Side-chain recognition of a Campylobacter concisus winged helix-turn-helix protein

A cysteine on a helix, in the company of leucines, isoleucines and several charged side chains, marks the site considered here. The target is a winged helix-turn-helix domain-containing protein from Campylobacter concisus, possibly a single domain of it, and a 93-residue minibinder meets it mainly through the binder's second and third helices.

Target sequence: MRKDDEVIYLGKKESQLLEILCKNSPHIVTYDEIDHRLYKNETLSQDRIRSLVREIRAKIPTICLKTVRGTGYKVE

Starting binder: SKKLEEEENDDDDDDDDDFKVLIRLLEAVLERPKKNKSKSVIPLIKNIIQIAADRFPDDVKKELKKIAKEAKTKKELRKILKKVLKILKKLVN

Predicted complex (target, then binder):
Amino acid sequence: MRKDDEVIYLGKKESQLLEILCKNSPHIVTYDEIDHRLYKNETLSQDRIRSLVREIRAKIPTICLKTVRGTGYKVE
Amino acid sequence: SKKLEEEENDDDDDDDDDFKVLIRLLEAVLERPKKNKSKSVIPLIKNIIQIAADRFPDDVKKELKKIAKEAKTKKELRKILKKVLKILKKLVN
């Protein structure tokens, strides 16, 4: 438990992604929907979304955030 | 055009200071089905409360983190989360 004295800062895009996933839980949110909601379909690449997911998992290690390959992500 | 000089994220960034984004996240967490059987729900809510608590003065922050760490049930944690949300909404207003 190393979080007692650390300040964990959740970025704006990270918070928005987590909001989307929680709002639609437990259903999968597709890559295209995430890209549309966060980046207005301008990313053309899943790398930005993957980086957001990595940061969320690091900052909230207890989260049940699942990758569904080829489709998108979900929070259970 | 003046509208084009505003950031293209007006639809996404309308009101977008960190508190308003955090408020939306907390509301989304509360809206999750109460019957969700995932064992991660309790630790998830604890982590989210602790993240939100970092926005508060040290004495309130420490008390919120203590209460969230000690809580054992989803009902207790949802109650704490509602309190945090109420405080955050006052700060935005």
């Amino acid at each position: 438990m190393r979080k007692d004295d650390e300040v964990i800062y959740l970025g704006k895009k990270e918070s928005q992604l987590l909001e989307i996933l929680c709002k639609n839980s437990p259903h999968i949110v597709t890559y295209d929907e995430i890209d549309h909601r966060l980046y207005k379909n301008e990313t053309l690449s899943q790398d930005r979304i993957r980086s957001l997911v990595r940061e969320i998992r690091a900052k909230i290690p207890t989260i049940c955030l699942k990758t569904v390959r080829g489709t998108g992500y979900k929070v259970e | 055009s003046k509208k084009l000089e505003e950031e293209e994220n007006d639809d996404d960034d309308d009101d977008d200071d960190d508190f308003k984004v955090l408020i939306r996240l907390l509301e989304a967490v509360l809206e999750r089905p109460k019957k969700n059987k995932s064992k991660s729900v309790i630790p998830l809510i604890k982590n989210i409360i602790q993240i939100a608590a970092d926005r508060f003065p040290d004495d309130v922050k420490k008390e919120l983190k203590k209460i969230a760490k000690e809580a054992k049930t989803k009902k207790e944690l949802r109650k704490i989360l509602k309190k945090v949300l109420k405080i955050l909404k006052k700060l935005v207003n």

All structures and outcomes are computed predictions, untested by experiment.

1. Histidine in place of Asp18 on binder helix 2, with asparagine in place of Asp54 on helix 3, is predicted to strengthen binding greatly. Position 18 trades a hydrogen bond to target Tyr9 for one to the backbone of target Lys12, and lies against target Gly11 and Lys12. Position 54 keeps its bond to the backbone of target Ile8 and adds contact with Tyr9. Removing two negative charges may let the binder, which shifts, settle better along this loop. Both substitutions enter the running best, their contributions unresolved.

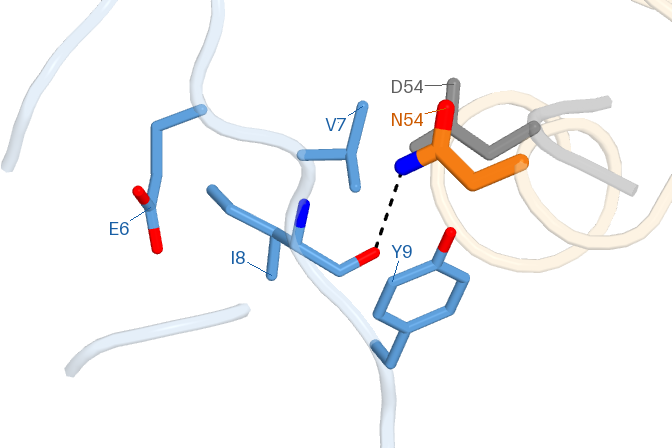
Asparagine in place of Asp54 near target Val7, Ile8 and Tyr9, with the old side chain gray, the new one orange and target residues blue. Only one of the repeated predictions is pictured each time, with dashes for its possible hydrogen bonds; the text goes by what most predictions agree on, which may be fewer bonds.

2. Glycine in place of Ala28 on helix 2 is predicted to weaken binding. Alanine rests against target Lys23, whereas glycine only grazes target Cys22 and Lys23. The missing methyl group probably costs some packing and helix stability, and alanine stays.

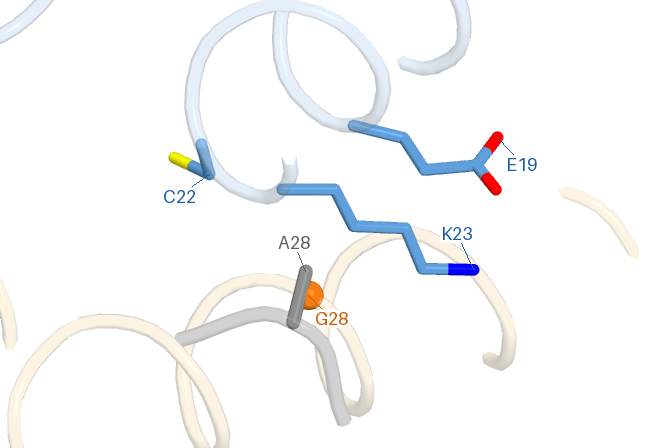
Glycine in place of Ala28, beside target Glu19, Cys22 and Lys23.

3. With lysine in place of Ile51 on helix 3 and isoleucine in place of Lys61 on helix 4, predicted binding is much weaker. Ile51 nestles among target Ile8, Tyr9, Leu10, Lys59 and Ile60; lysine holds none of them, and the binder shifts. Position 61 makes no lasting contact either way, so a charge on this largely nonpolar patch is the likelier cause.

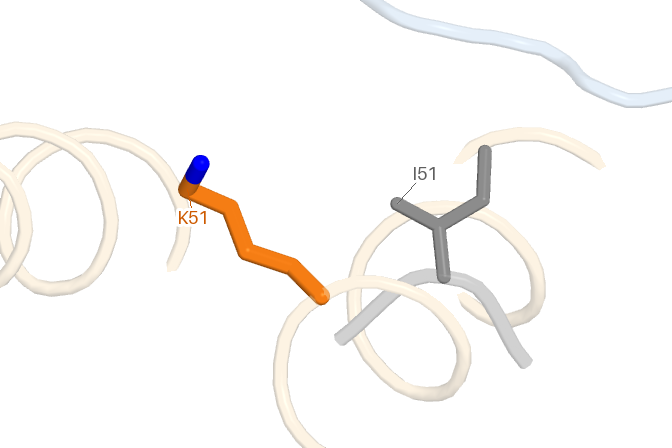
Lysine in place of Ile51, with the old binder laid onto the new pose and no target residue near enough to draw.

4. Phenylalanine in place of Leu25 and arginine in place of Ala28, both on helix 2, are predicted to impair binding severely. Leu25 fits against target Ser15, Leu18 and Glu19, and Ala28 against target Lys23. The variant cannot be placed reliably on the target, so crowding by the larger side chains is only an inference.

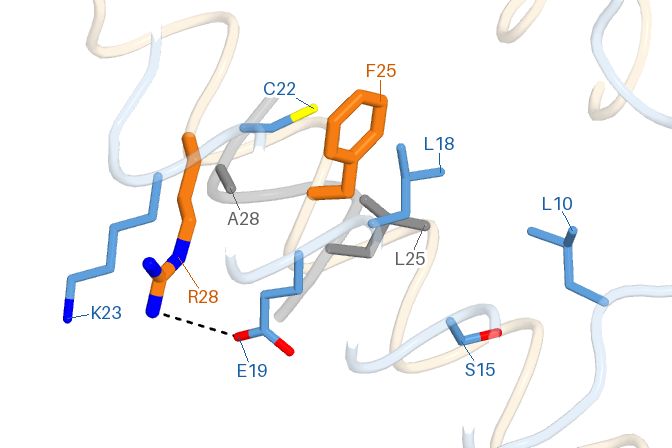
Phenylalanine in place of Leu25 and arginine in place of Ala28, with target Ser15, Leu18, Glu19 and Lys23.

5. Tyrosine in place of Leu25, together with asparagine in place of Leu44 on helix 3, is predicted to weaken binding sharply. Leu44 touches target Ile63 and bonds through its backbone to target Thr62, but the variant has no dependable docked structure. Extra bulk at 25, lost hydrophobicity at 44, or both could be responsible.

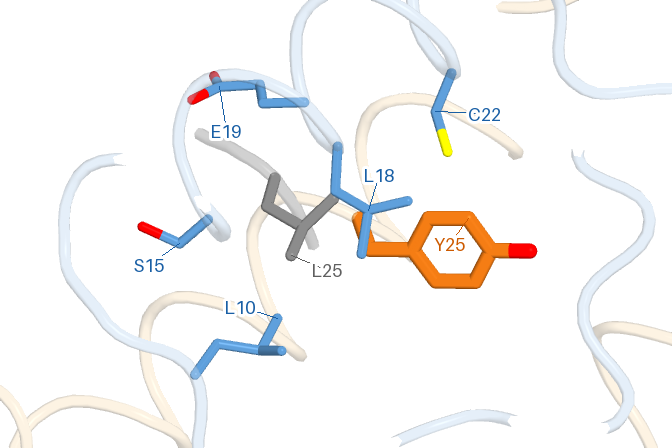
Tyrosine in place of Leu25, near target Ser15, Leu18 and Glu19.

6. Glutamate in place of Asp11 in a binder loop and tryptophan in place of Asn47 on helix 3 greatly impair predicted binding. Position 11 loses its salt bridge to target Lys13. Tryptophan covers target Ile60, Pro61 and Thr62 but gives up asparagine's hydrogen bond to Thr62. The added surface apparently fails to repay the lost polar pairings.

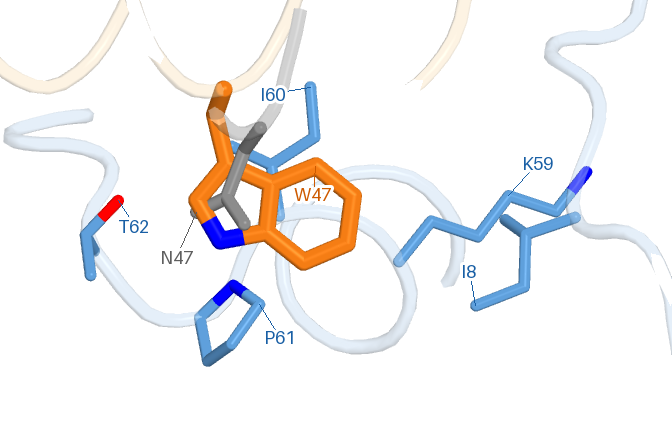
Tryptophan in place of Asn47, beside target Ile60, Pro61 and Thr62.

7. Aspartate in place of His18 and valine in place of Asn54 are predicted to weaken binding greatly. The binder shifts, and Asp18 returns to target Tyr9, abandoning target Gly11 and Lys12. Valine's side chain cannot hydrogen-bond to the backbone of target Ile8 and hardly reaches that residue. This pair of positions again seems important, though neither is tested alone.

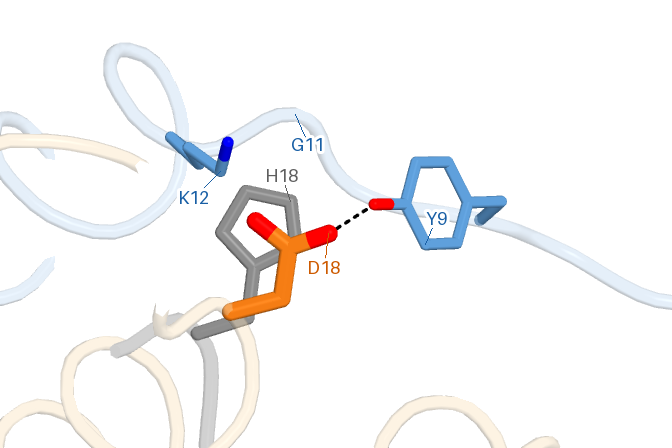
Aspartate in place of His18, with target Tyr9, Gly11 and Lys12.

8. For lysine in place of Leu44 and arginine in place of Lys61, the prediction is severely impaired binding. No trustworthy complex emerges. The change at 61 is conservative and outside the interface, so suspicion falls on a charge where leucine meets target Ile63.

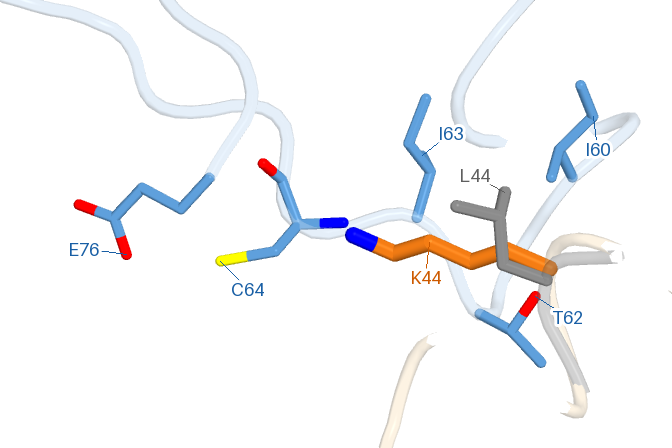
Lysine in place of Leu44, laid onto the earlier pose near target Ile60, Thr62, Ile63 and Cys64.

9. Glycine in place of Arg24 on helix 2 and serine in place of Asn47 leave predicted binding about the same. The salt bridge from Arg24 to target Glu19 disappears, while serine keeps contact with target Ile60 but lacks the bond to Thr62. Neither polar link appears essential, which suggests that losing the Thr62 bond does not alone explain variant 6. The running best stands.

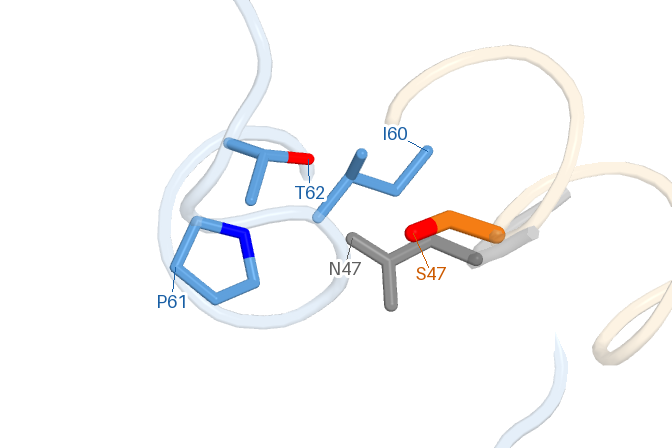
Serine in place of Asn47, near target Ile60, Pro61 and Thr62.

10. Leucine in place of Arg32 on helix 2 is predicted to improve binding. Arginine's hydrogen bond to the backbone of target Glu76 gives way to packing against target Cys22, and binder Lys35 gains a bond to the backbone of target Lys23. A nonpolar side chain plausibly suits the cysteine better. Leu32 is carried forward.

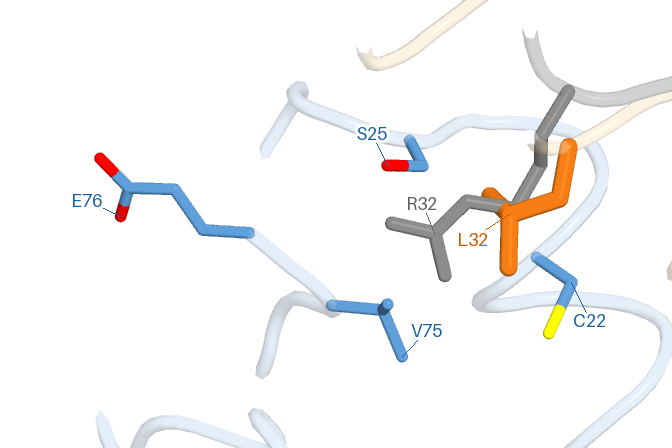
Leucine in place of Arg32, with target Cys22, Ser25, Val75 and Glu76.

11. Lysine in place of Ala28, with isoleucine in place of Val41 on helix 3, is predicted to weaken binding drastically. Ala28 lies against target Glu19 and Lys23, and Val41 just brushes target Cys64. The variant finds no reliable orientation. A long positive side chain may crowd or repel target Lys23, though the isoleucine could also contribute.

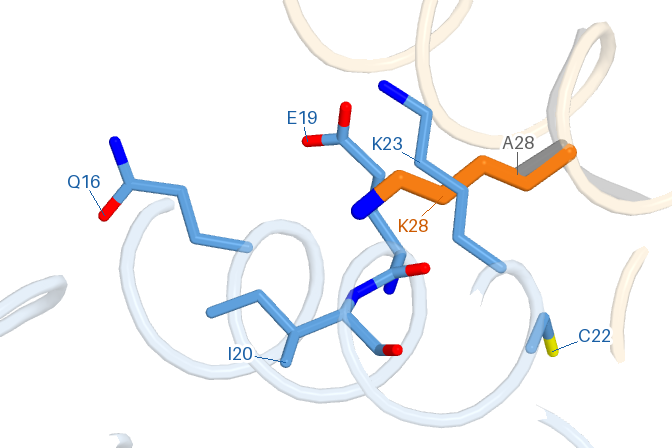
Lysine in place of Ala28, laid onto the earlier pose beside target Glu19, Cys22 and Lys23.

12. Glycine in place of Arg24 and tyrosine in place of Arg55 on helix 3 make little difference to predicted binding. Tyrosine leans on target Tyr9 as arginine does, and losing the salt bridge to target Glu19 again appears tolerable. Neither substitution is kept.

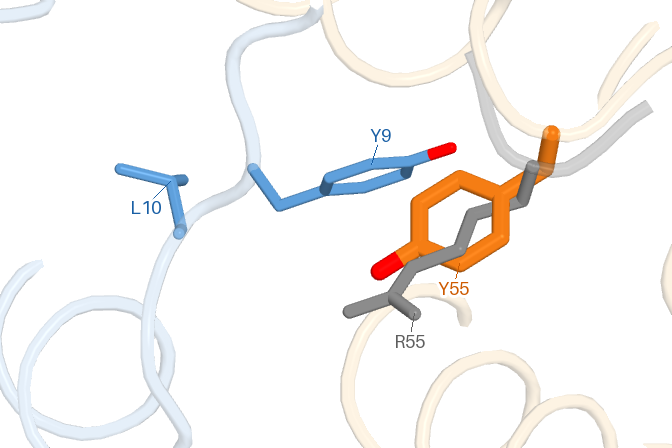
Tyrosine in place of Arg55, beside target Tyr9 and Leu10.

13. Leucine in place of Glu5 on helix 1 and phenylalanine in place of Leu44 are predicted to strengthen binding. Where Leu44 reaches target Ile63 and Cys64, the ring engages target Leu18, Cys22, Ile60, Thr62, Cys64 and Val75. Position 5 has no stable contact before or after, so better filling of this hydrophobic pocket is the probable explanation. Both substitutions join the running best.

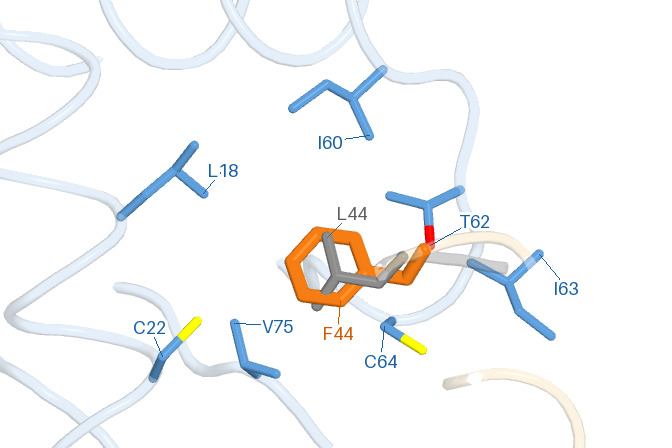
Phenylalanine in place of Leu44, among target Leu18, Cys22, Ile60, Cys64 and Val75.

14. With asparagine in place of Lys3 and lysine in place of Glu6, predicted binding is essentially unchanged. Neither helix 1 position holds the target in either form, and the running best remains.

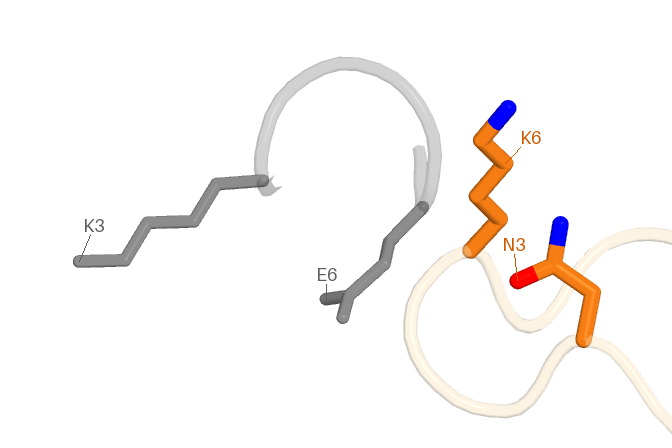
Asparagine in place of Lys3 and lysine in place of Glu6, with the old binder laid onto the new pose and no target residue in range.

15. Lysine in place of Glu6, now alone, is predicted to leave binding much as it is. The charge reversal lies outside the interface and is not adopted.

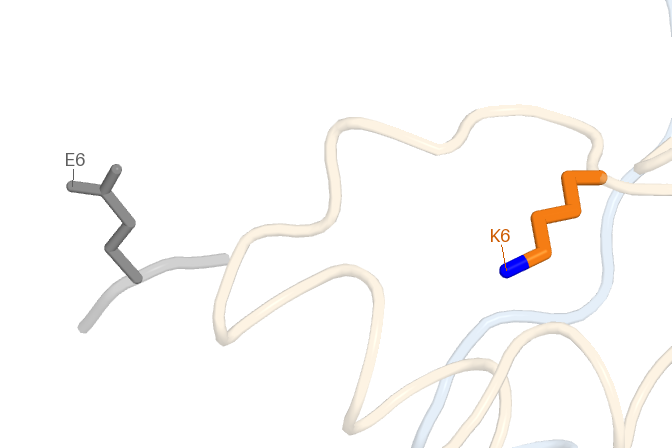
Lysine in place of Glu6, with the old binder laid onto the new pose and no target residue nearby.

16. Glycine in place of Ala28 has little predicted effect on binding this time. Alanine's packing against target Cys22 and Lys23 dwindles to a light touch. These contacts do not explain the difference from variant 2, although Leu32 and Phe44 may now compensate. Alanine is retained.

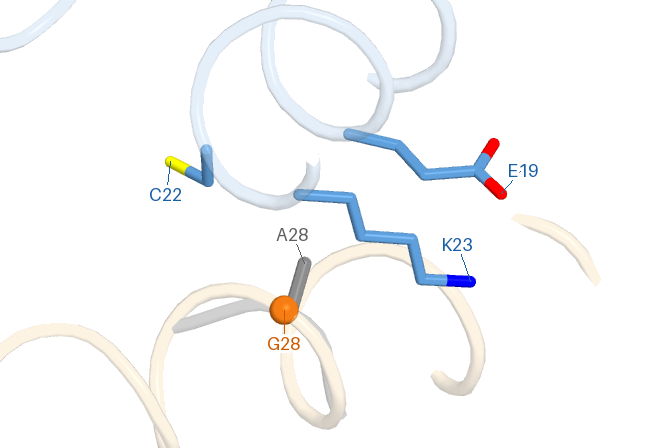
Glycine in place of Ala28, with target Glu19, Cys22 and Lys23.

17. Alanine in place of Glu8 on helix 1 and alanine in place of Val21 on helix 2 leave predicted binding roughly level. Position 8 loses a salt bridge to target Arg48, and position 21 loses most of its contact with target Lys12, Ser15 and Gln16. These contacts with polar residues seem to contribute little. Neither substitution is carried forward.

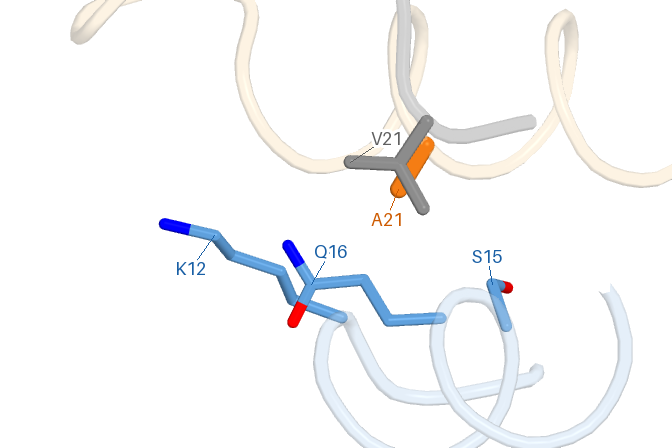
Alanine in place of Val21, near target Lys12, Ser15 and Gln16.

The overall best is variant 13, which carries Leu5, His18, Leu32, Phe44 and Asn54. Its interface is modelled with confidence, and it is predicted to bind far better than the starting design.

Final binder: SKKLLEEENDDDDDDDDHFKVLIRLLEAVLELPKKNKSKSVIPFIKNIIQIAANRFPDDVKKELKKIAKEAKTKKELRKILKKVLKILKKLVN

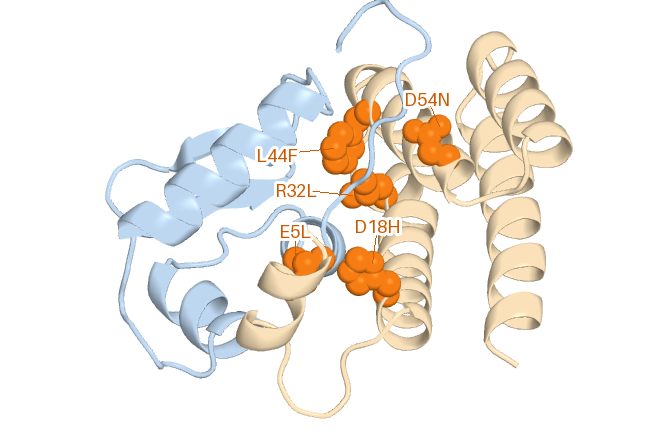
The final complex, with the target pale blue, the binder pale orange and side chains that differ from the start as orange spheres.

The predictions favor a binder that covers two hydrophobic patches. Around target Cys22, they favor phenylalanine at binder position 44 and leucine at 32, with leucine at 25 and a small residue at 28 alongside. At target Ile8, Leu10 and Ile60, they favor keeping isoleucine at binder position 51. Along the target loop from Val7 to Lys12, histidine at 18 and asparagine at 54 are preferred as a pair over two aspartates. The salt bridges from binder Glu8 and Arg24 appear dispensable. The features to avoid, each inferred from paired substitutions, are charged or polar side chains at 44, a charge at 51, aromatic rings at 25 and long basic side chains at 28.